# Swaps in a nanobody against a Bacillota single-stranded DNA-binding protein

Target, single-stranded DNA-binding protein from Bacillota: MNDIKLLGRLAQDPQMSQSAKGRAYVWFTVAVSRRNDKDNADFIRCVAFDGQAEAISRYCAKGRQVLVEGRLQVSQSKDAKTGENRYHHTVVASSTHFLHDPSK

Starting nanobody (VHH), numbered sequentially along the chain: EVKLVESGGGLVQPGGSLRLSCAASGFTFAFYVMGWYRQTPGKQRDLVADIDFLDEPDYGDSVKGRFTISRDNTKNTVYLQMNSLKPEDTAVYYCAREPNHFDGGRFYWGQGTQVTVSS

Here is the predicted structure of the unmutated complex.
Amino acid sequence: MNDIKLLGRLAQDPQMSQSAKGRAYVWFTVAVSRRNDKDNADFIRCVAFDGQAEAISRYCAKGRQVLVEGRLQVSQSKDAKTGENRYHHTVVASSTHFLHDPSK
Amino acid sequence: EVKLVESGGGLVQPGGSLRLSCAASGFTFAFYVMGWYRQTPGKQRDLVADIDFLDEPDYGDSVKGRFTISRDNTKNTVYLQMNSLKPEDTAVYYCAREPNHFDGGRFYWGQGTQVTVSS
């Protein structure tokens, strides 16, 4: 089982991208408050595709509270200077619920 | 600095095969859609294939079933396996990092490698 749920706020305004054949995607960051330290947040990298990417880009802005459901994907890359493998953790969103917007 | 270096091009007979490689540096490879494009003189660069950061490929109609794109994030490398080559596949092949809004939204290109398919 690989299941992630995030309740938090968008750290930046989302901007949709498209592949060469037009598949939509959006990278976004969710700021999740820590239970015992509300002055610090975890900034969690997320990506969404297709209709979700379009919805997030159209209906969300920085500060919007969201509930993201998805899976954790681990990717590698090679650091060009050190030769070390770098590991990157990304939540691949399967659903995103747009919650209360306090700016309104 | 973003750098893309293609290799593996050459002269091959119709029906033959080639494997192109593109070594990437200067960015977090795992976050980008990587692609192969080709160009003949006097024409625009056309998508041959791209592959996203979930390893999902997409292909131009003329190469489906003959070409296979893949990536190896541990080597920062994207590959194009070209089988059943035809004279129409003759072109300069370019590796590309496709735009997104993560880092400013432009294409980055390699210098290209020539593929020639002839008898």

All structures and effects on binding were computational predictions, and none was measured.

## CDR1 and the target's aromatic surface

The first candidate combined F31L and F53H, and the predicted result was a large loss of binding relative to the starting sequence. In CDR1, Phe31 had rested against target Trp27, Arg45 and His88. In CDR2, Phe53 had covered target Tyr25, Trp27, Val47 and Phe49. The variant could not be placed reliably. A smaller leucine and a more polar histidine may have covered this surface poorly, but their effects were not separated.

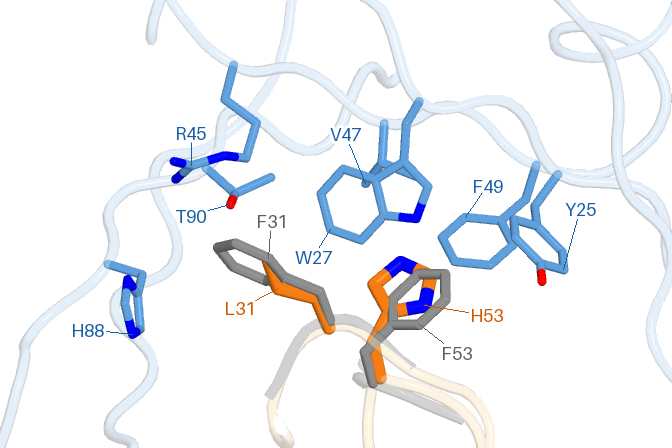
F31L and F53H laid onto the earlier pose, with old side chains gray, new ones orange and target residues, including Tyr25, Trp27 and Phe49, blue. These views use one predicted model apiece and draw its polar contacts as dashes; the discussion ignores those that don't recur across predictions.

With A30P, predicted affinity was neither gained nor lost. Ala30 in CDR1 had only grazed target Ser75, Gln76, Ser77 and His88. Proline settled more closely against the serines without evident benefit, and the swap was not kept.

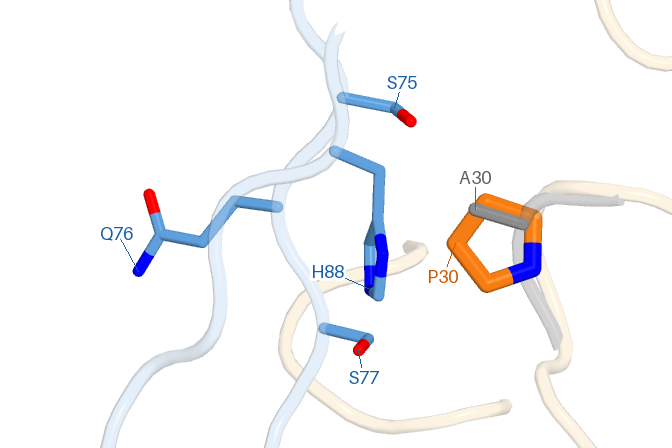
A30P beside target Ser75, Gln76, Ser77 and His88.

## CDR3 and CDR1 at the edges of the site

E98D on the binder sent predicted binding far below that of the parent sequence, the best design so far. Glu98 in CDR3 had touched target Ala20 and hydrogen-bonded to its backbone. No dependable complex emerged with aspartate, which keeps the charge but is a methylene shorter, so reach probably mattered.

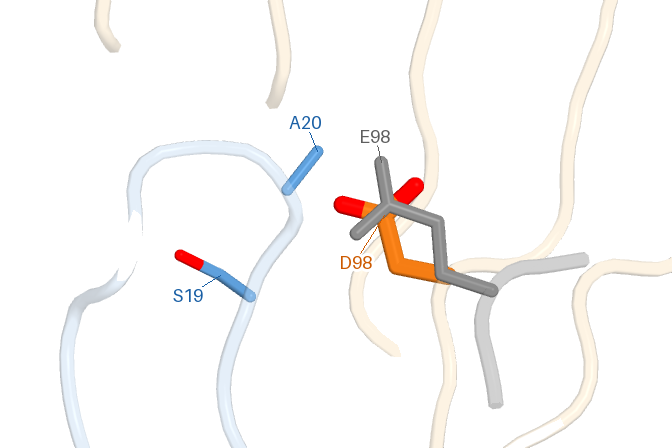
E98D near target Ser19 and Ala20.

The swap A30L severely undermined the modelled interaction and left the binder's position uncertain. Since alanine and proline had both fitted beside target Ser75 and Ser77, leucine was probably too bulky for the space.

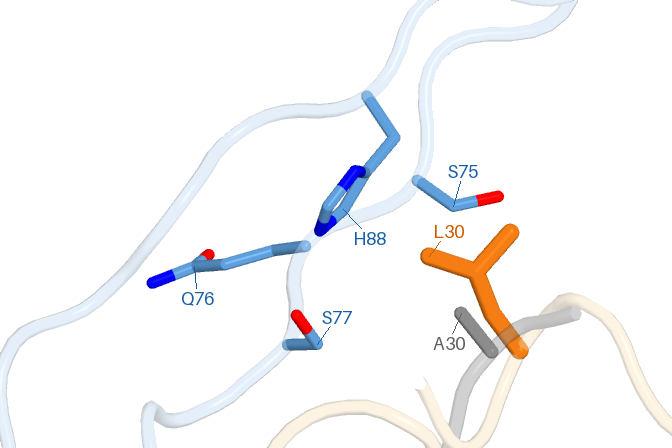
A30L with target Ser75, Gln76, Ser77 and His88.

The N100M form of the binder was predicted to grip the target far less tightly. Asn100 in CDR3 had lain against target Tyr25, and no trustworthy arrangement was found for the variant. A longer, nonpolar side chain may have suited neither that contact nor the loop's shape.

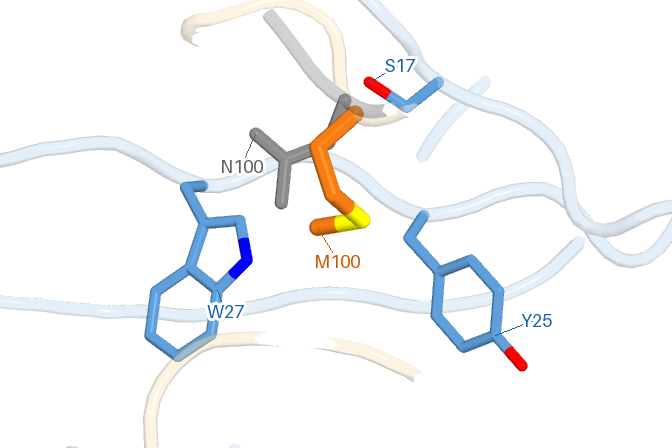
N100M near target Ser17, Tyr25 and Trp27.

## Around the target's Ala20–Lys21 loop

Modelled with the target, the candidate carrying Y59Q and F107Y appeared to be a stronger binder, and it became the parent sequence. In CDR2, Gln59 lacked the steady backbone hydrogen bond that Tyr59 had made to target Lys21. In CDR3, Tyr107 brushed target Ala20, whereas Phe107 had made no lasting contact.

Nearby, binder Asp58 left target Lys21, while binder Asp50 moved against it and hydrogen-bonded to the backbone of Ala20 and Lys21. A carboxylate is a good partner for a loop's exposed amide groups, so the gain may have been indirect. Neither swap could be credited alone.

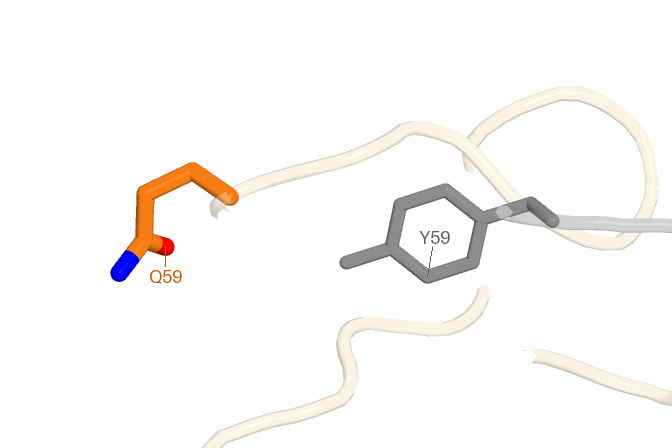
Y59Q, with the old binder laid onto the new pose and no target residue close enough to draw.

For A30S with E98L, the computed result was a large loss against the parent sequence, with no reliable placement. Leucine could not reproduce the side-chain hydrogen bond from Glu98 to target Ala20, which fitted the earlier loss with aspartate. A cost from the polar Ser30 in CDR1 could not be excluded.

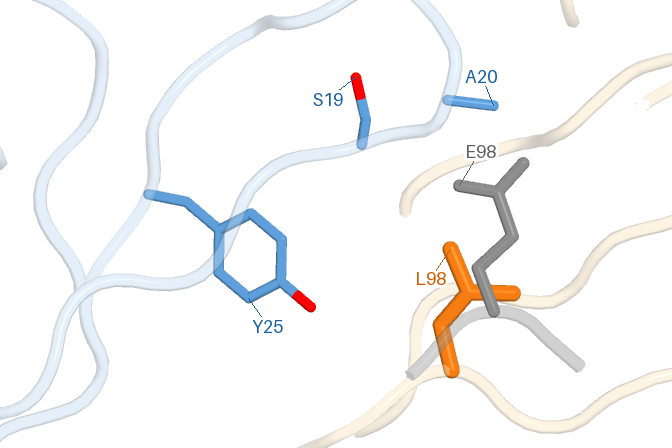
E98L near target Ser19, Ala20 and Tyr25.

## CDR2 and neighbouring loops across the target's strands

As a result of A30P and F53M, predicted affinity rose, and both swaps were carried forward. Pro30 again sat against target Ser75 and Ser77. Met53 gave up target Val47 but kept Tyr25, Trp27, Phe49 and the backbone hydrogen bond to Gln73. Binder framework residue Thr74 gained a backbone-to-backbone hydrogen bond with target Gln76.

Flexible, sulfur-containing methionine may have fitted better among the aromatic rings. A30P alone had been neutral, but in an earlier parent sequence, so the gain belonged to the pair.

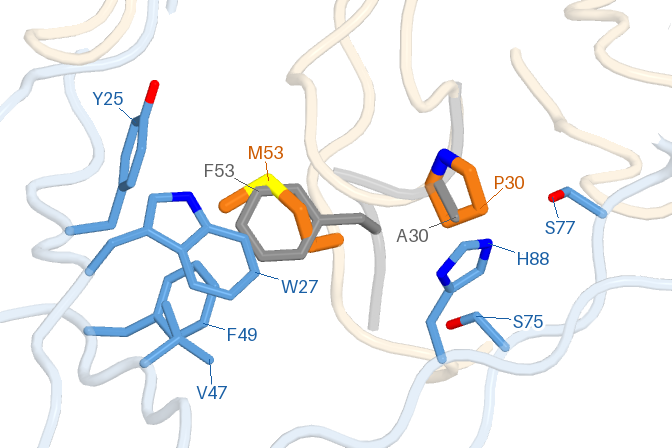
F53M and A30P with target Tyr25, Trp27, Phe49, Ser75 and Ser77.

F31Q and E56R together brought predicted binding down. Gln31 kept target Trp27 but lost Arg45 and His88. Glu56 in CDR2 had skimmed target Arg23, and Arg56 pressed against that like charge while reaching Phe49 and forming a salt bridge with the target's Asp50. The binder's own Asp50 lost its hydrogen bonds to target Lys21. New salt bridges from binder Asp58 and Asp61 to target Arg23 and Lys21 apparently did not compensate.

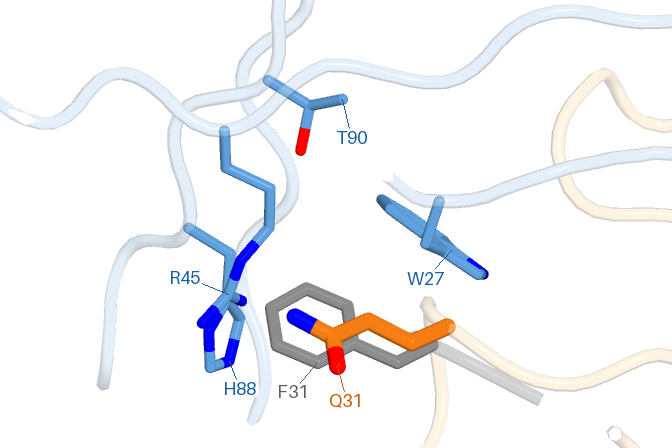
F31Q beside target Trp27, Arg45, His88 and Thr90.

V33I with D50E left the modelled interaction about as strong as before, and neither was kept. Ile33 in CDR1 met target Ser19 and Tyr25 as valine had. Glu50 still bonded to the backbone of target Ala20 and Lys21 and added a hydrogen bond to Ser19, but lost the salt bridge to Lys21. Binder Asp61 took up that bridge, while binder Asp55 left target Gln73. These exchanges seemed to cancel.

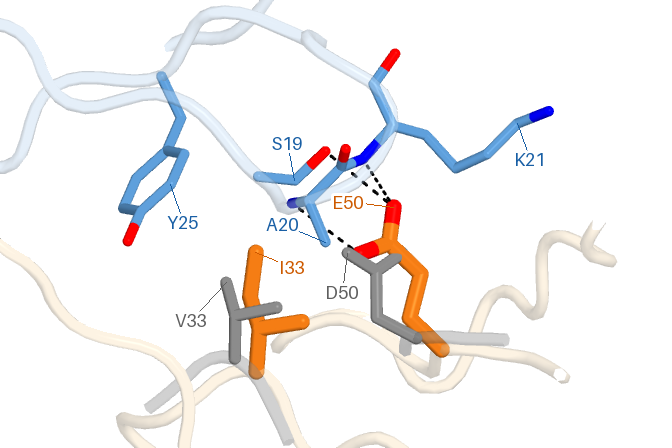
D50E and V33I with target Ser19, Ala20, Lys21 and Tyr25.

The F102N form was expected to hold the target about as tightly, and the parent sequence stayed. Asparagine at this CDR3 position leaned on target Trp27 as phenylalanine had, and the backbone of binder Pro99 gained a hydrogen bond to target Tyr25. An aromatic ring seemed dispensable here.

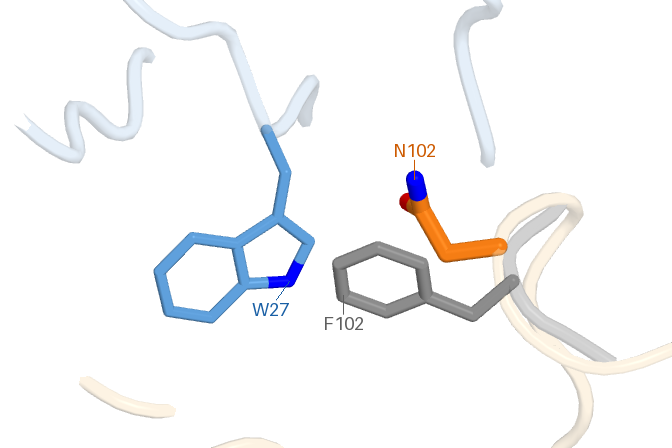
F102N beside target Trp27.

In the modelled complex, the candidate with M53F and D55G appeared to be a much weaker binder. Phe53 regained target Val47 but lacked the backbone bond to Gln73. Asp55 in CDR2 had formed a salt bridge with target Arg71 and a backbone hydrogen bond to Gln73, and glycine kept neither. Binder Asp50 also lost its hydrogen bonds to target Lys21. Lost charge and a looser loop were plausible causes, alongside the removal of methionine.

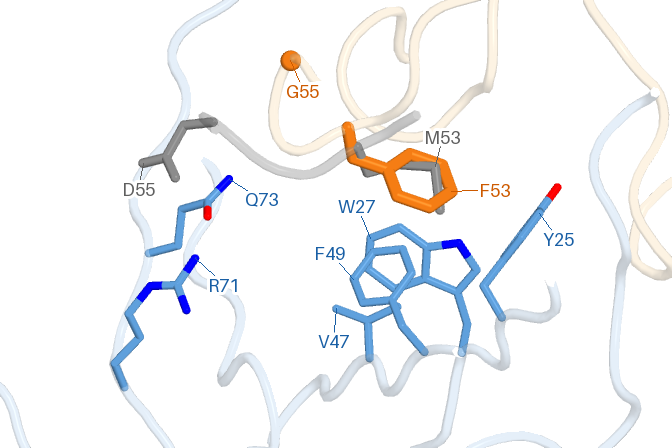
M53F and D55G with target Tyr25, Trp27, Phe49, Arg71 and Gln73.

Binding was next computed for D50S, and the result was a large loss. Binder Asp50 had held the target's Ala20–Lys21 loop through hydrogen bonds and a salt bridge, whereas serine scarcely reached Lys21. Binder Val33, Asp52 and Asp55 also lost contacts. Given the tolerance of glutamate, this suggested that the loop needed a carboxylate.

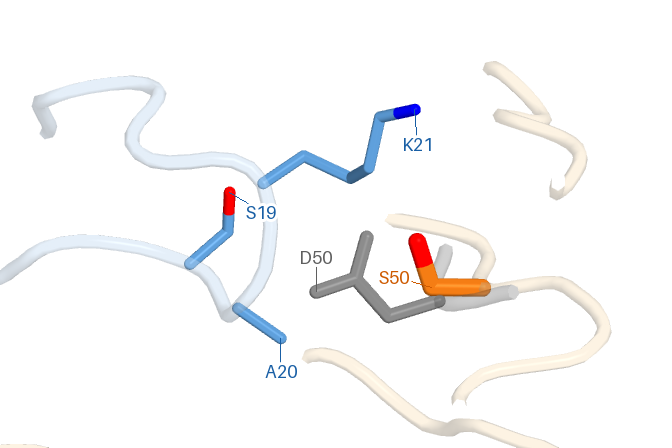
D50S near target Ser19, Ala20 and Lys21.

## CDR3 and CDR2 around target Trp27 and Phe49

Through H101Q, predicted affinity was gained, and the swap joined the parent sequence. His101 in CDR3 had touched target Gln15 and Ser17 and hydrogen-bonded to the backbone of Met16. Glutamine kept the Gln15 contact and the main-chain bond to Ser17, but lay against Trp27 and bonded to that residue's backbone instead. Its flexible amide may have linked these neighbouring stretches of the target better than a rigid ring.

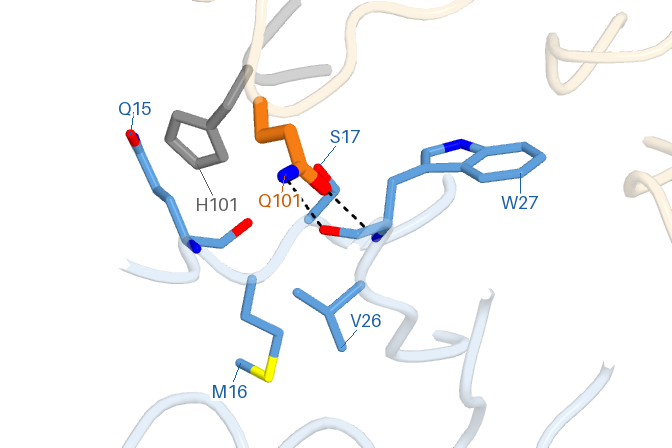
H101Q with target Gln15, Met16, Ser17 and Trp27.

M53Y and Q101S on the binder lowered predicted binding sharply, leaving no credible complex. Tyrosine may have crowded the site among target Tyr25, Trp27 and Phe49, and serine was probably too short to bond to Trp27 as Gln101 had. Either could have been responsible.

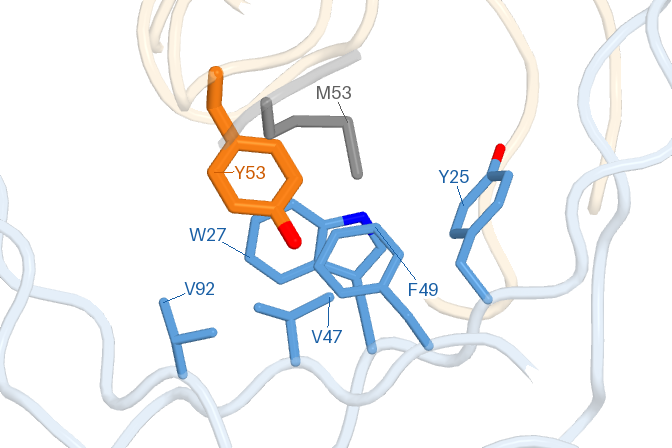
M53Y among target Tyr25, Trp27, Val47 and Phe49.

Owing to P99L and Q101M, the predicted interaction was badly undermined, and the binding geometry was unresolved. Pro99 had only lightly met target Tyr25, but its ring may have helped shape CDR3. Methionine lacked the amide with which Gln101 had bonded to target Trp27.

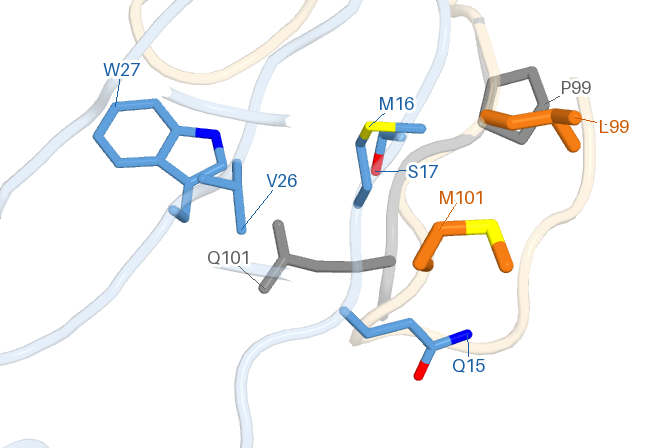
Q101M and P99L laid onto the earlier pose, with target Gln15, Ser17 and Trp27.

The L54I form was predicted to grip less tightly. Leucine and isoleucine at this CDR2 position both rested on target Phe49 and Val92, so the contacts did not explain the loss. Branching closer to the backbone may have fitted less well.

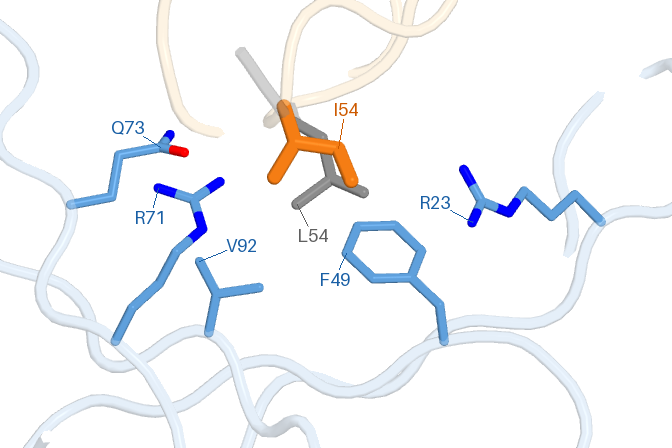
L54I near target Phe49, Gln73 and Val92.

The N100D candidate, modelled with the target, seemed a far weaker binder. Aspartate kept the contact with target Tyr25, and binder Pro30 even gained one with target His88, so contacts again gave no explanation. With the shape nearly unchanged, the cost may have come from partly burying a charge beside an aromatic ring.

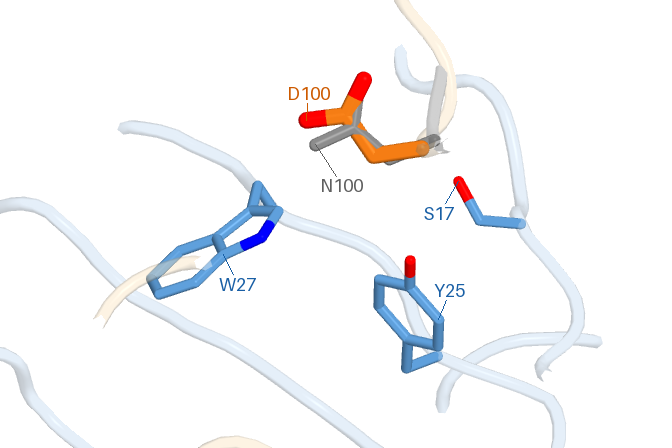
N100D with target Ser17, Tyr25 and Trp27.

For F102L with Y107Q, the predicted result was a loss relative to the parent sequence. Leu102 still met target Trp27, but Gln107 lost tyrosine's light contact with target Ala20. Binder Asp50 moved against Ala20, while binder Glu98 lost its hydrogen bond there. Tyr107 may have supported that bond, although the swaps were not separated.

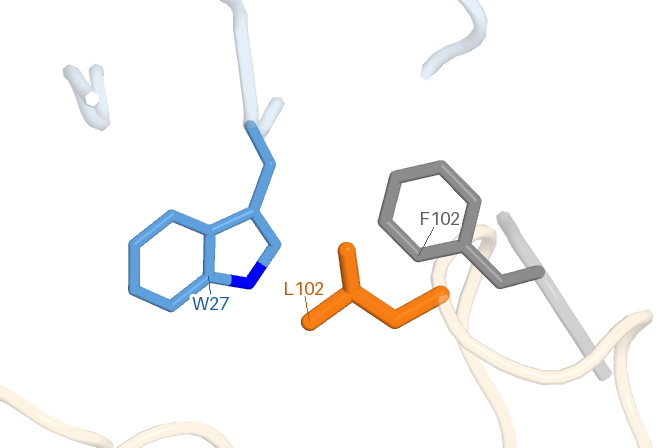
F102L beside target Trp27.

## The whole interface

The best design carried A30P, F53M, Y59Q, H101Q and F107Y. It was predicted to bind far better than the starting nanobody, with a confidently modelled interface in which Gln59 did make the backbone hydrogen bond to target Lys21.

Final sequence: EVKLVESGGGLVQPGGSLRLSCAASGFTFPFYVMGWYRQTPGKQRDLVADIDMLDEPDQGDSVKGRFTISRDNTKNTVYLQMNSLKPEDTAVYYCAREPNQFDGGRYYWGQGTQVTVSS

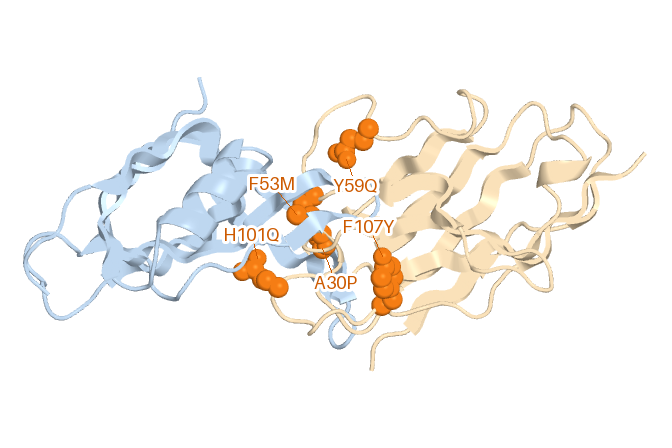
The whole final complex, with the target pale blue, the binder pale orange and side chains that differ from the start as orange spheres.

On the target's aromatic and hydrophobic surface, the predictions favored binder Phe31, Met53 and Leu54, with methionine gaining in company with Pro30. Beside that surface they favored neutral amides: Asn100 against target Tyr25, and Gln101 reaching the backbone of target Trp27. At the target's Ala20–Lys21 loop they favored acids with enough reach, namely aspartate or glutamate at binder position 50 and glutamate at 98. Binder Asp52 and Asp55 matched target Arg23 and Arg71. Binder position 30 suited compact alanine or proline, and 102 accepted asparagine.

The predictions argued against bulk at binder position 30, a short neutral residue at 50, isoleucine at 54, a shorter acid at 98, and either a negative charge or a long nonpolar chain at 100. Less certainly, because the swaps came in pairs, they also disfavored replacing Phe31, Asp55, Pro99 or Tyr107, putting a polar ring at 53, placing a positive charge at 56, and exchanging the amide at 101 for serine or methionine.